# Side-chain replacements in a minibinder against a MarR-type protein

A phenylalanine on the N-terminal helix, set among charged side chains, marks one end of the binding site on the target, an HTH marR-type domain-containing protein.

Target sequence: MKEQTVFEILHNMDKFTNGLIIKWNKMFNENLGISHVLTLGYLNKNRKARPSEIAKELGLTPPTVTHLLEKLVNRQLVVRLFDENDRRIVLLDITDKGKELLHRAHAEGQRLRKEMFEKLTSEEKQQLLHIFQKLNES

Starting minibinder, 88 residues: MKYKVSKKGIEIAKKILEKKLATHIQYTPLKIGNFTFLKFIIERDNGLLIFTLHVLNGKYRVSVYGDDEEKYKKFVEEIVEKYILVKQ

Structure prediction before any mutation:
């Protein structure tokens, strides 16, 4: 069935992409998860952000963001900044230690992607490239 | 039997999953034509669990990934079927 074939393609795309995420999570041995790394990435781009902005960006609930941020602050990867006029306003900013960890996380991800493509012959890489070019045509 | 995705059901499922399984859930919705894709990344103390829901032309497929995927497959399927999917 044509619908079954589409589901099998989508399943294998998921298996490939999620396999990379699972493998990265096992190999990035910093006792931090993907949400922690995504938060550091957000702060590296958007310096001095509120917890609510992080929650919105990552699709997380407020209690989850509070817990995630506590770990990052305890690891000195993020600092809390308080507004001088209202201590209830908390801003978060990435530290130099946080930037260093983010760089290592990105490098590990790039290495894993390169490793996956090394499974393919040059001919297979060209075939895959042509398939994606076709799918990306408007 | 045709299925579609409930936005309210997704929020209920997120709360249940956070309460029962995990500290962090990331959710990525995508809709292209007749295809709907949801991906949940559930970060737990003892490992990562990812599940996806594909809905195409009223049919669906749930897939679970992670070290503990066999342990959680039935539970995830029940959450999806009870809260996220709506029969047409």
């Amino acid at each position: 069935m044509k619908e079954q074939t589409v589901f099998e393609i989508l399943h294998n795309m998921d298996k490939f992409t999620n396999g990379l995420i699972i493998k990265w999570n096992k190999m990035f041995n910093e006792n931090l998860g993907i949400s922690h790394v995504l938060t550091l990435g957000y702060l590296n781009k958007n310096r001095k952000a509120r917890p609510s902005e992080i929650a919105k960006e990552l699709g997380l609930t407020p209690p989850t963001v509070t817990h995630l941020l506590e770990k990052l602050v305890n690891r000195q990867l993020v600092v809390r900044l308080f507004d001088e006029n209202d201590r209830r306003i908390v801003l978060l900013d990435i530290t130099d230690k946080g930037k260093e960890l983010l760089h290592r996380a990105h490098a590990e991800g790039q290495r894993l992607r390169k490793e996956m493509f090394e499974k393919l012959t040059s001919e297979e890489k060209q075939q895959l490239l042509h398939i994606f070019q076709k799918l990306n045509e408007s | 039997m045709k299925y579609k995705v409930s936005k309210k059901g997704i929020e209920i499922a997120k709360k249940i999953l956070e309460k029962k399984l995990a500290t962090h859930i990331q959710y990525t919705p995508l809709k292209i034509g007749n295809f709907t894709f949801l991906k949940f990344i559930i970060e737990r103390d003892n490992g990562l669990l990812i599940f996806t829901l594909h809905v195409l032309n009223g049919k669906y497929r749930v897939s679970v990934y992670g070290d503990d995927e066999e342990k959680y497959k039935k539970f995830v399927e029940e959450i999806v079927e009870k809260y996220i999917l709506v029969k047409q």

All structures here are predicted, and every verdict on binding is computed from them rather than measured.

The starting binder lays a β-sheet across the target's helices, from target Phe7 past Asp14 and Ile22 to Ser35 and Thr64. Each design is made from the best one so far, called the parent, and compared with it. Residues belong to the binder unless marked as the target's.

1. With methionine in place of Lys14 and tyrosine in place of Asp67, the predicted effect is negative. Position 14, in helix 1, has no steady contact either way. Asp67, in a loop, forms a salt bridge with target Lys26, which the uncharged tyrosine only grazes. Losing that charge pair is the likelier cause, and the starting design remains the parent.

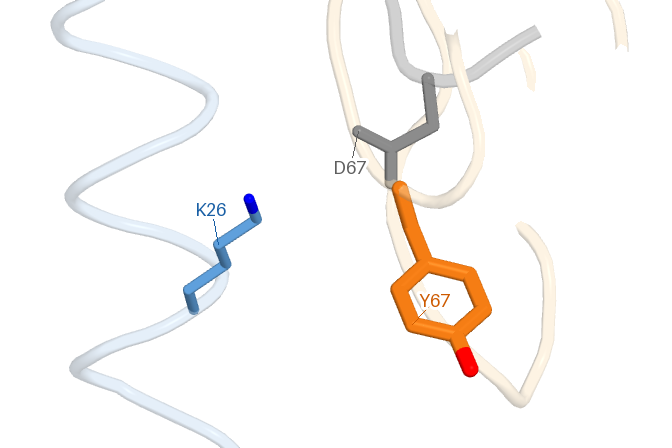
Tyrosine in place of Asp67 beside target Lys26, with the old side chain gray, the new one orange and the target blue. In every panel, a dashed line is a polar contact in that particular model; the text follows the consensus of the predictions, so the two can differ.

2. Glutamine in place of Arg61 and phenylalanine in place of Tyr65, both on strand 5, have a positive predicted effect. Arg61 lies against target Phe7 and His11 and pairs with target Glu8. Glutamine keeps only Phe7, adding a hydrogen bond to its backbone. Phe65 retains the tyrosine's contacts with target Lys15 and Asn18 and also reaches target His11 and Asp14, perhaps because the ring seats better without a hydroxyl. Phe35 loses target Leu10. Both replacements carry forward into the new parent.

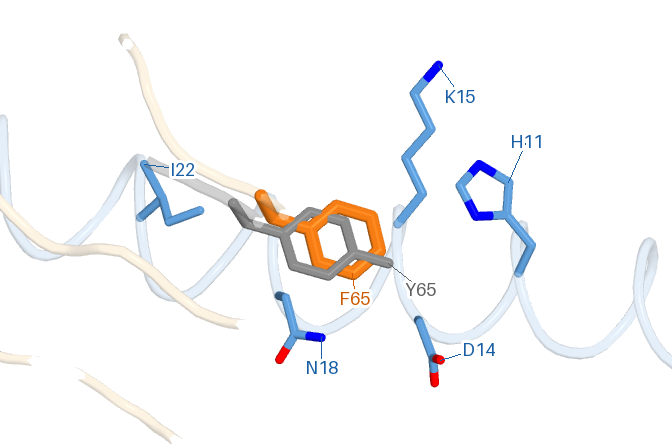
Phenylalanine in place of Tyr65, with target His11, Asp14, Lys15, Asn18 and Ile22.

3. For tyrosine in place of both Leu48 and Leu56, on strand 4, the predicted effect is strongly negative. Leu48 rests on target Ile21, Ile22 and Asn25. Tyrosine gives up Ile22 and hydrogen-bonds to the backbone of target Ile34, while Glu43 stops packing against that residue. Tyr56 keeps target Phe7 but trades target Val6 for Glu3. Larger, polar-tipped rings may fit these aliphatic surfaces poorly, and neither is kept.

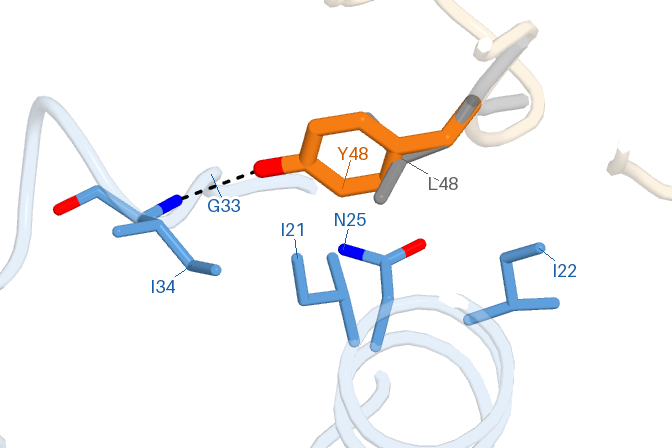
Tyrosine in place of Leu48, with target Ile21, Ile22, Asn25 and Ile34.

4. Isoleucine in place of Leu56 and phenylalanine in place of Gln61 give a negative predicted effect. Ile56 holds target Phe7 but loses target Val6. Phe61 lies against target Phe7 and His11, yet its ring cannot make glutamine's hydrogen bond to the backbone, which may matter more than the added packing. The parent stands.

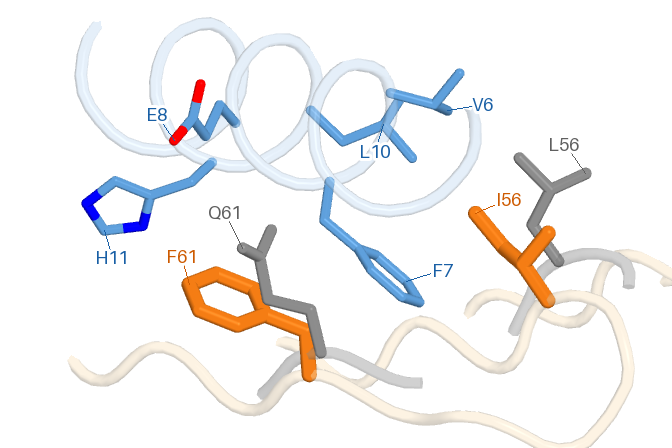
Phenylalanine in place of Gln61 and isoleucine in place of Leu56, with target Val6, Phe7 and His11.

5. With tryptophan in place of Ile41 and valine in place of His54, the predicted effect is negative. On strand 3, Trp41 turns a marginal contact with target Ile34 into packing. On strand 4, His54 spans target Phe7, Leu10 and Asp14 and hydrogen-bonds to the aspartate, whereas the short, nonpolar valine reaches only Phe7. Ile50 also loses target Ile21, and Thr52 loses target Asp14. These losses probably outweigh anything tryptophan adds, and the pair is dropped.

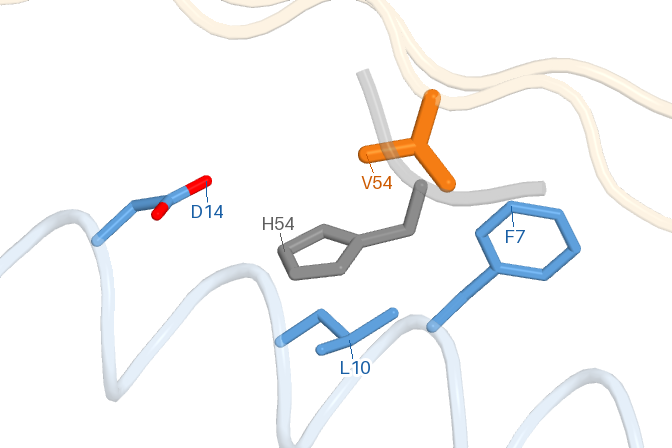
Valine in place of His54, with target Phe7, Leu10 and Asp14.

6. Isoleucine in place of Gln26 and arginine in place of Gln61 leave predicted binding about the same. On strand 2, position 26 exchanges a faint touch on target Leu38 for packing against target Ser35. Arginine regains target His11 but lacks the bond to the backbone of target Phe7. Unless the two changes offset each other, glutamine at 61 is not essential. The parent is retained.

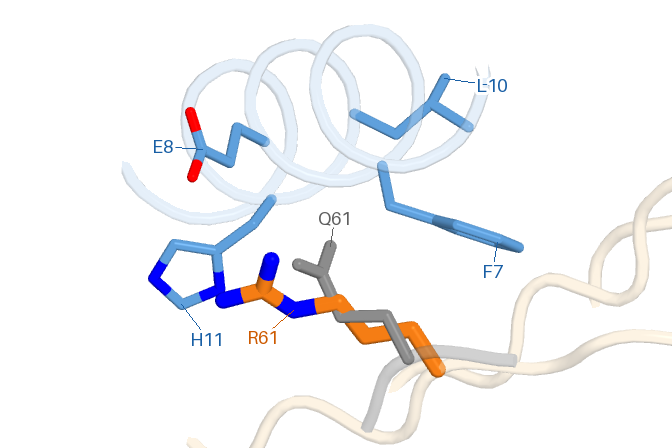
Arginine in place of Gln61, with target Phe7, Glu8, Leu10 and His11.

7. The design with histidine in place of Lys14 and phenylalanine in place of Gln61 shows a negative predicted effect. Lys14 skims target Gly59, while histidine rests on target Thr61, and His24 gains target Leu68. Phe61 again trades the backbone hydrogen bond for contact with target His11. Its presence in design 4 as well makes it the main suspect. Neither replacement is kept.

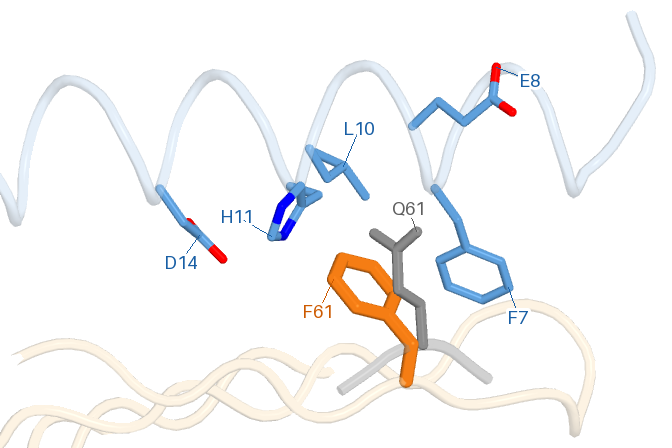
Phenylalanine in place of Gln61, with target Phe7, Glu8, Leu10, His11 and Asp14.

8. For phenylalanine in place of Ile25 and leucine in place of Ile41, the predicted effect is neutral. Ile25, on strand 2, has no steady contact, and the larger ring only brushes target Gly59, Leu60 and Thr64. Leu41 packs more fully against target Ile34, and His24 gains target Leu68. The extra contacts bring no evident benefit, so the parent stays.

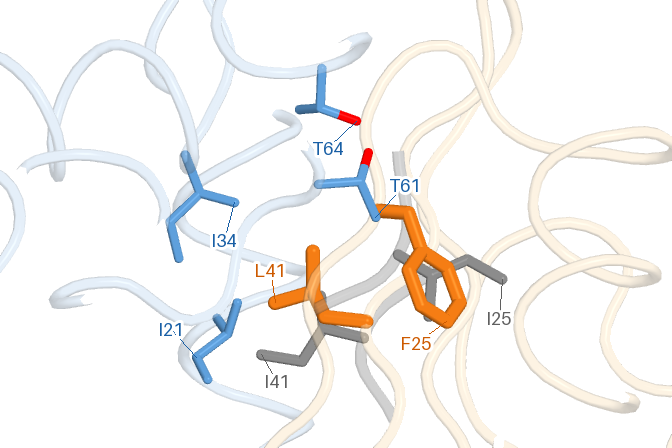
Phenylalanine in place of Ile25 and leucine in place of Ile41, with target Ile21, Ile34, Thr61 and Thr64.

9. With glutamine in place of Lys14 and methionine in place of Gln26, the predicted effect is positive. Gln14 hydrogen-bonds to the backbone of target Gly59, which lysine hardly reaches. Where Gln26 only grazes target Leu38, methionine settles against target Ser35, Leu38 and Leu60. A flexible, nonpolar chain plausibly suits these leucines, although the gain cannot be assigned to either replacement alone. This design becomes the parent.

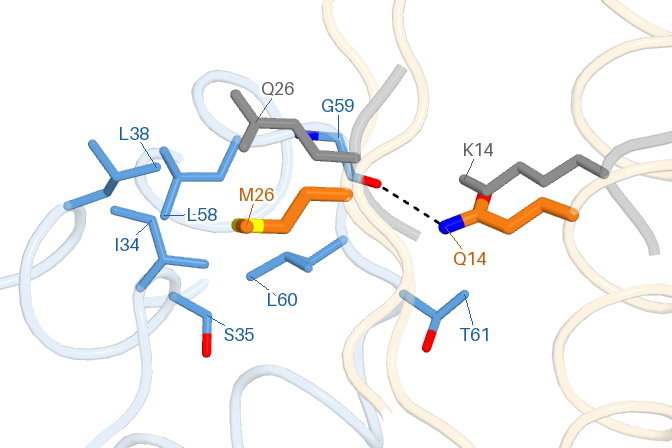
Methionine in place of Gln26 and glutamine in place of Lys14, with target Ser35, Leu38, Gly59 and Leu60.

10. Glutamine in place of Glu18 and isoleucine in place of Leu56 have a neutral predicted effect. In helix 1, Glu18 just brushes target Thr61 and Thr64, and glutamine forms a hydrogen bond to the latter. Position 56 holds target Phe7 with either side chain, while His54 loses its packing against target Asp14. Gain and loss may cancel, and the parent is unchanged.

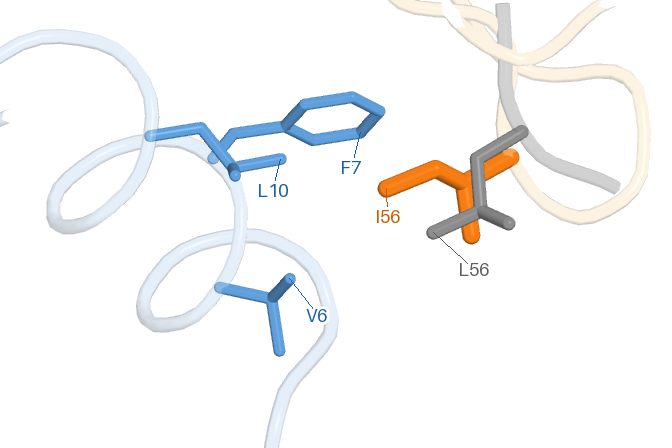
Isoleucine in place of Leu56, with target Val6, Phe7 and Leu10.

11. Valine in place of Ile10 and asparagine in place of His24 make little predicted difference. Position 10, in helix 1, has no steady contact before or after. On strand 2, asparagine rests against target Thr64 as histidine does, so this contact seems not to need a ring. Neither replacement carries forward.

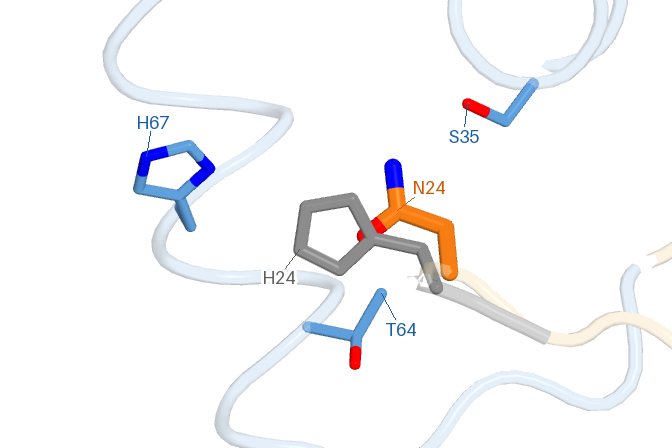
Asparagine in place of His24, with target Ser35, Thr64 and His67.

12. With tyrosine in place of Gln61 and lysine in place of Phe65, the predicted effect is strongly negative. Tyr61 hydrogen-bonds to target His11 instead of the backbone of target Phe7. Lys65 abandons target His11, Asp14, Lys15 and Asn18 for target Ile22. The hydrogen bonds from Thr52 to target Asp14 and from Ser63 to target His11 also vanish, although Glu18 gains target Thr61 and Phe35 gains target Leu10. Removing the ring and bringing a positive charge near target Lys15 may both contribute. The parent stands.

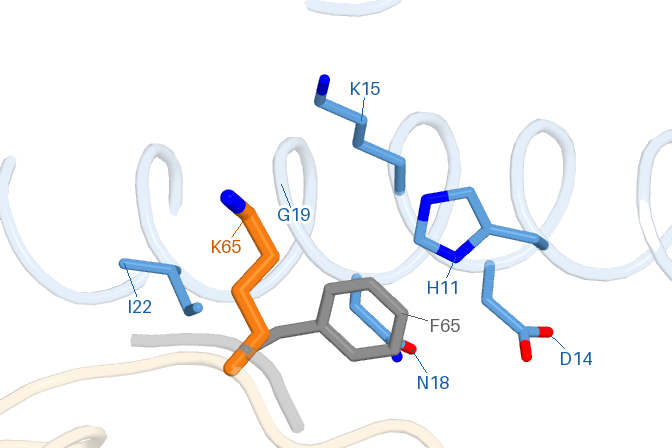
Lysine in place of Phe65, with target His11, Asp14, Lys15, Asn18 and Ile22.

13. Combining asparagine in place of His24 with isoleucine in place of Leu56 gives a neutral predicted effect. Asn24 keeps target Thr64 and adds a hydrogen bond to target Ser35, while the backbone of Thr23 bonds to target Thr64. Ile56 still meets target Phe7. New hydrogen bonds need not help, possibly because they displace bonds to water. The parent is kept.

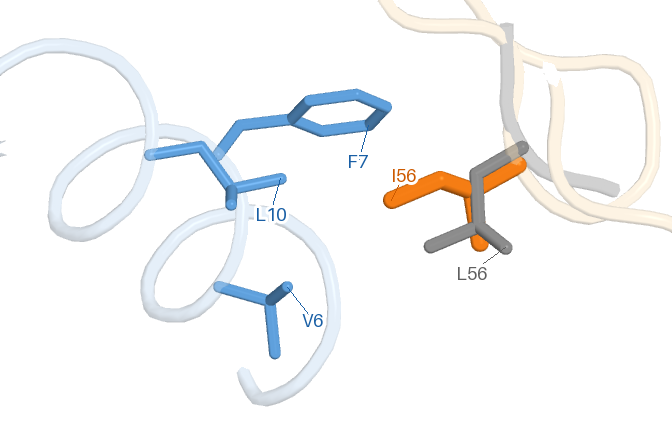
Isoleucine in place of Leu56, near target Val6, Phe7 and Leu10.

14. For valine in place of Ile25 and tyrosine in place of Phe37, predicted binding is essentially unchanged. Position 25 stays at the fringe of target Gly59 and Leu60, and position 37, on strand 3, only skims target Asp14 with either ring. Both seem peripheral, and neither replacement is adopted.

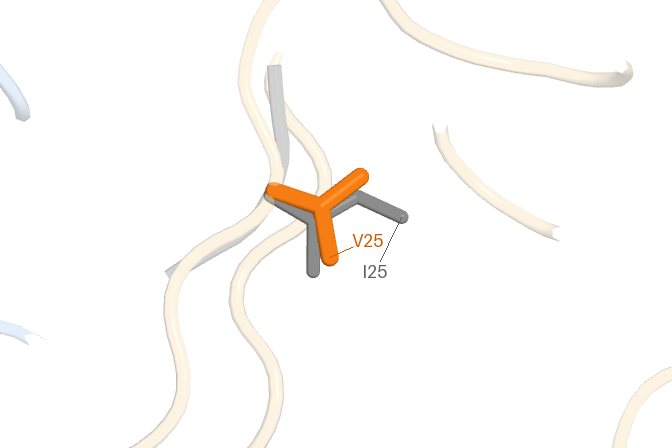
Valine in place of Ile25, with no target residue near enough to show.

15. Valine in place of Met26 and threonine in place of Ile50 have a negative predicted effect. Val26 makes a main-chain hydrogen bond with target Gly59 but loses methionine's packing against target Ser35, Leu38 and Leu60. On strand 4, Thr50 keeps target Asn18 and hydrogen-bonds to it, but releases target Ile21 and Ile22. The new bonds apparently cannot repay the lost hydrophobic contact, and both replacements are discarded.

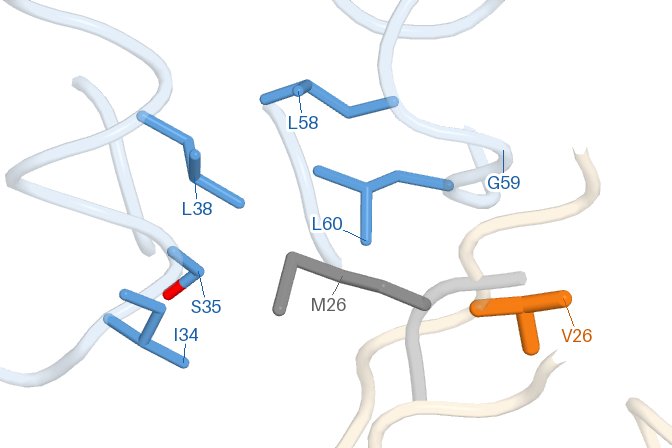
Valine in place of Met26, with target Ser35, Leu38, Gly59 and Leu60.

16. With leucine in place of Ile25 and tyrosine in place of Phe65, the predicted effect is negative. Leu25 remains marginal, while Tyr65 loses target His11. Gln14 also loses its bond to target Gly59, although Glu18 now bonds to target Thr61 and His24 to target His67. Since other changes at 25 are tolerated and design 2 includes the reverse change at 65, the hydroxyl is the likelier cause. The parent stays.

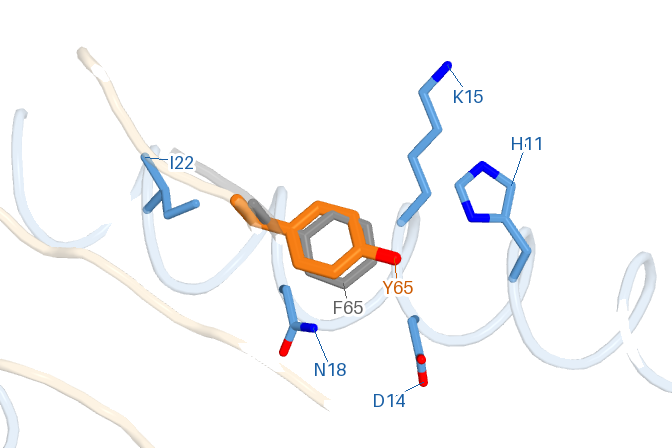
Tyrosine in place of Phe65, with target His11, Asp14, Lys15 and Asn18.

17. Glutamate in place of Gln14 and valine in place of Ile25 are neutral in predicted effect. Glutamate loses the hydrogen bond to target Gly59, Val25 still only brushes target Gly59 and Leu60, and Asp67 gains packing against target Lys26. The bond from position 14 looks dispensable, which hints, without proof, that Met26 matters more in design 9. The parent is retained.

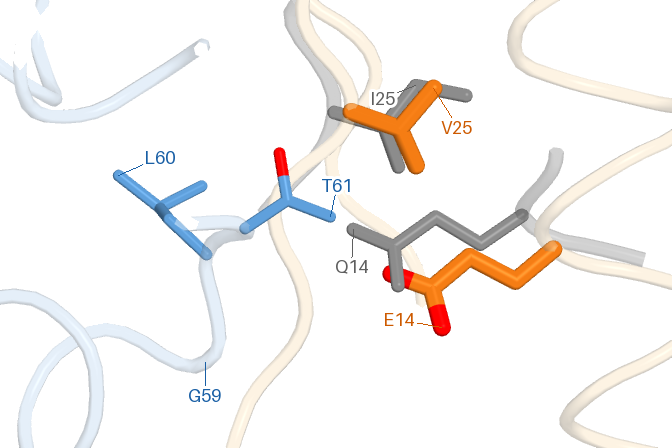
Glutamate in place of Gln14 and valine in place of Ile25, with target Gly59, Leu60 and Thr61.

18. For valine in place of Tyr27 and phenylalanine in place of Leu56, the predicted effect is neutral. On strand 2, Tyr27 rests on target Gly59 and shares a main-chain hydrogen bond with target Leu58. Valine loses the packing but bonds to the main chain of target Gly59, an interaction that needs no ring. Phe56 keeps target Phe7 and adds target Glu3. Neither replacement is kept.

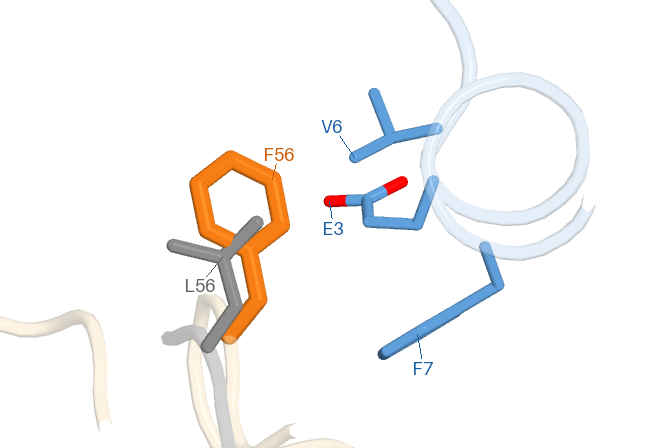
Phenylalanine in place of Leu56, with target Glu3, Val6 and Phe7.

The best overall is design 9, which differs from the start by Gln14, Met26, Gln61 and Phe65. Its predicted binding is far better than the starting design's, and its interface is modelled with confidence.

Final sequence: MKYKVSKKGIEIAQKILEKKLATHIMYTPLKIGNFTFLKFIIERDNGLLIFTLHVLNGKYQVSVFGDDEEKYKKFVEEIVEKYILVKQ

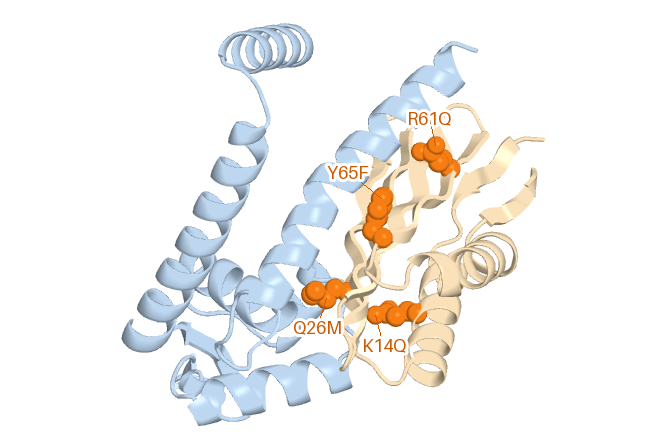
The final complex, with the target pale blue, the binder pale orange and the side chains that differ from the start as orange spheres.

Because replacements come in pairs, what this target wants at any one position is an inference. The predictions favor a sheet with well-fitted nonpolar side chains: phenylalanine at 65 against the target helix from His11 to Asn18, methionine at 26 reaching target Leu38 and Leu60, and aliphatic Leu48 and Ile50 over target Ile21 and Ile22. Around target Phe7, they favor histidine at 54, which also bonds to target Asp14, glutamine or arginine at 61, and leucine, isoleucine or phenylalanine at 56. An acidic residue at 67 appears to suit target Lys26. Lys39, Glu43, Thr52, Asn57, Lys59 and Ser63 supply further polar contacts but are untested.

Positions 14, 24, 25, 27 and 37 appear more forgiving. The predictions disfavor designs with aromatic rings at 61, lysine or tyrosine at 65, tyrosines at 48 and 56 together, or short side chains at 26, 50 and 54, even where a new hydrogen bond accompanies the lost packing.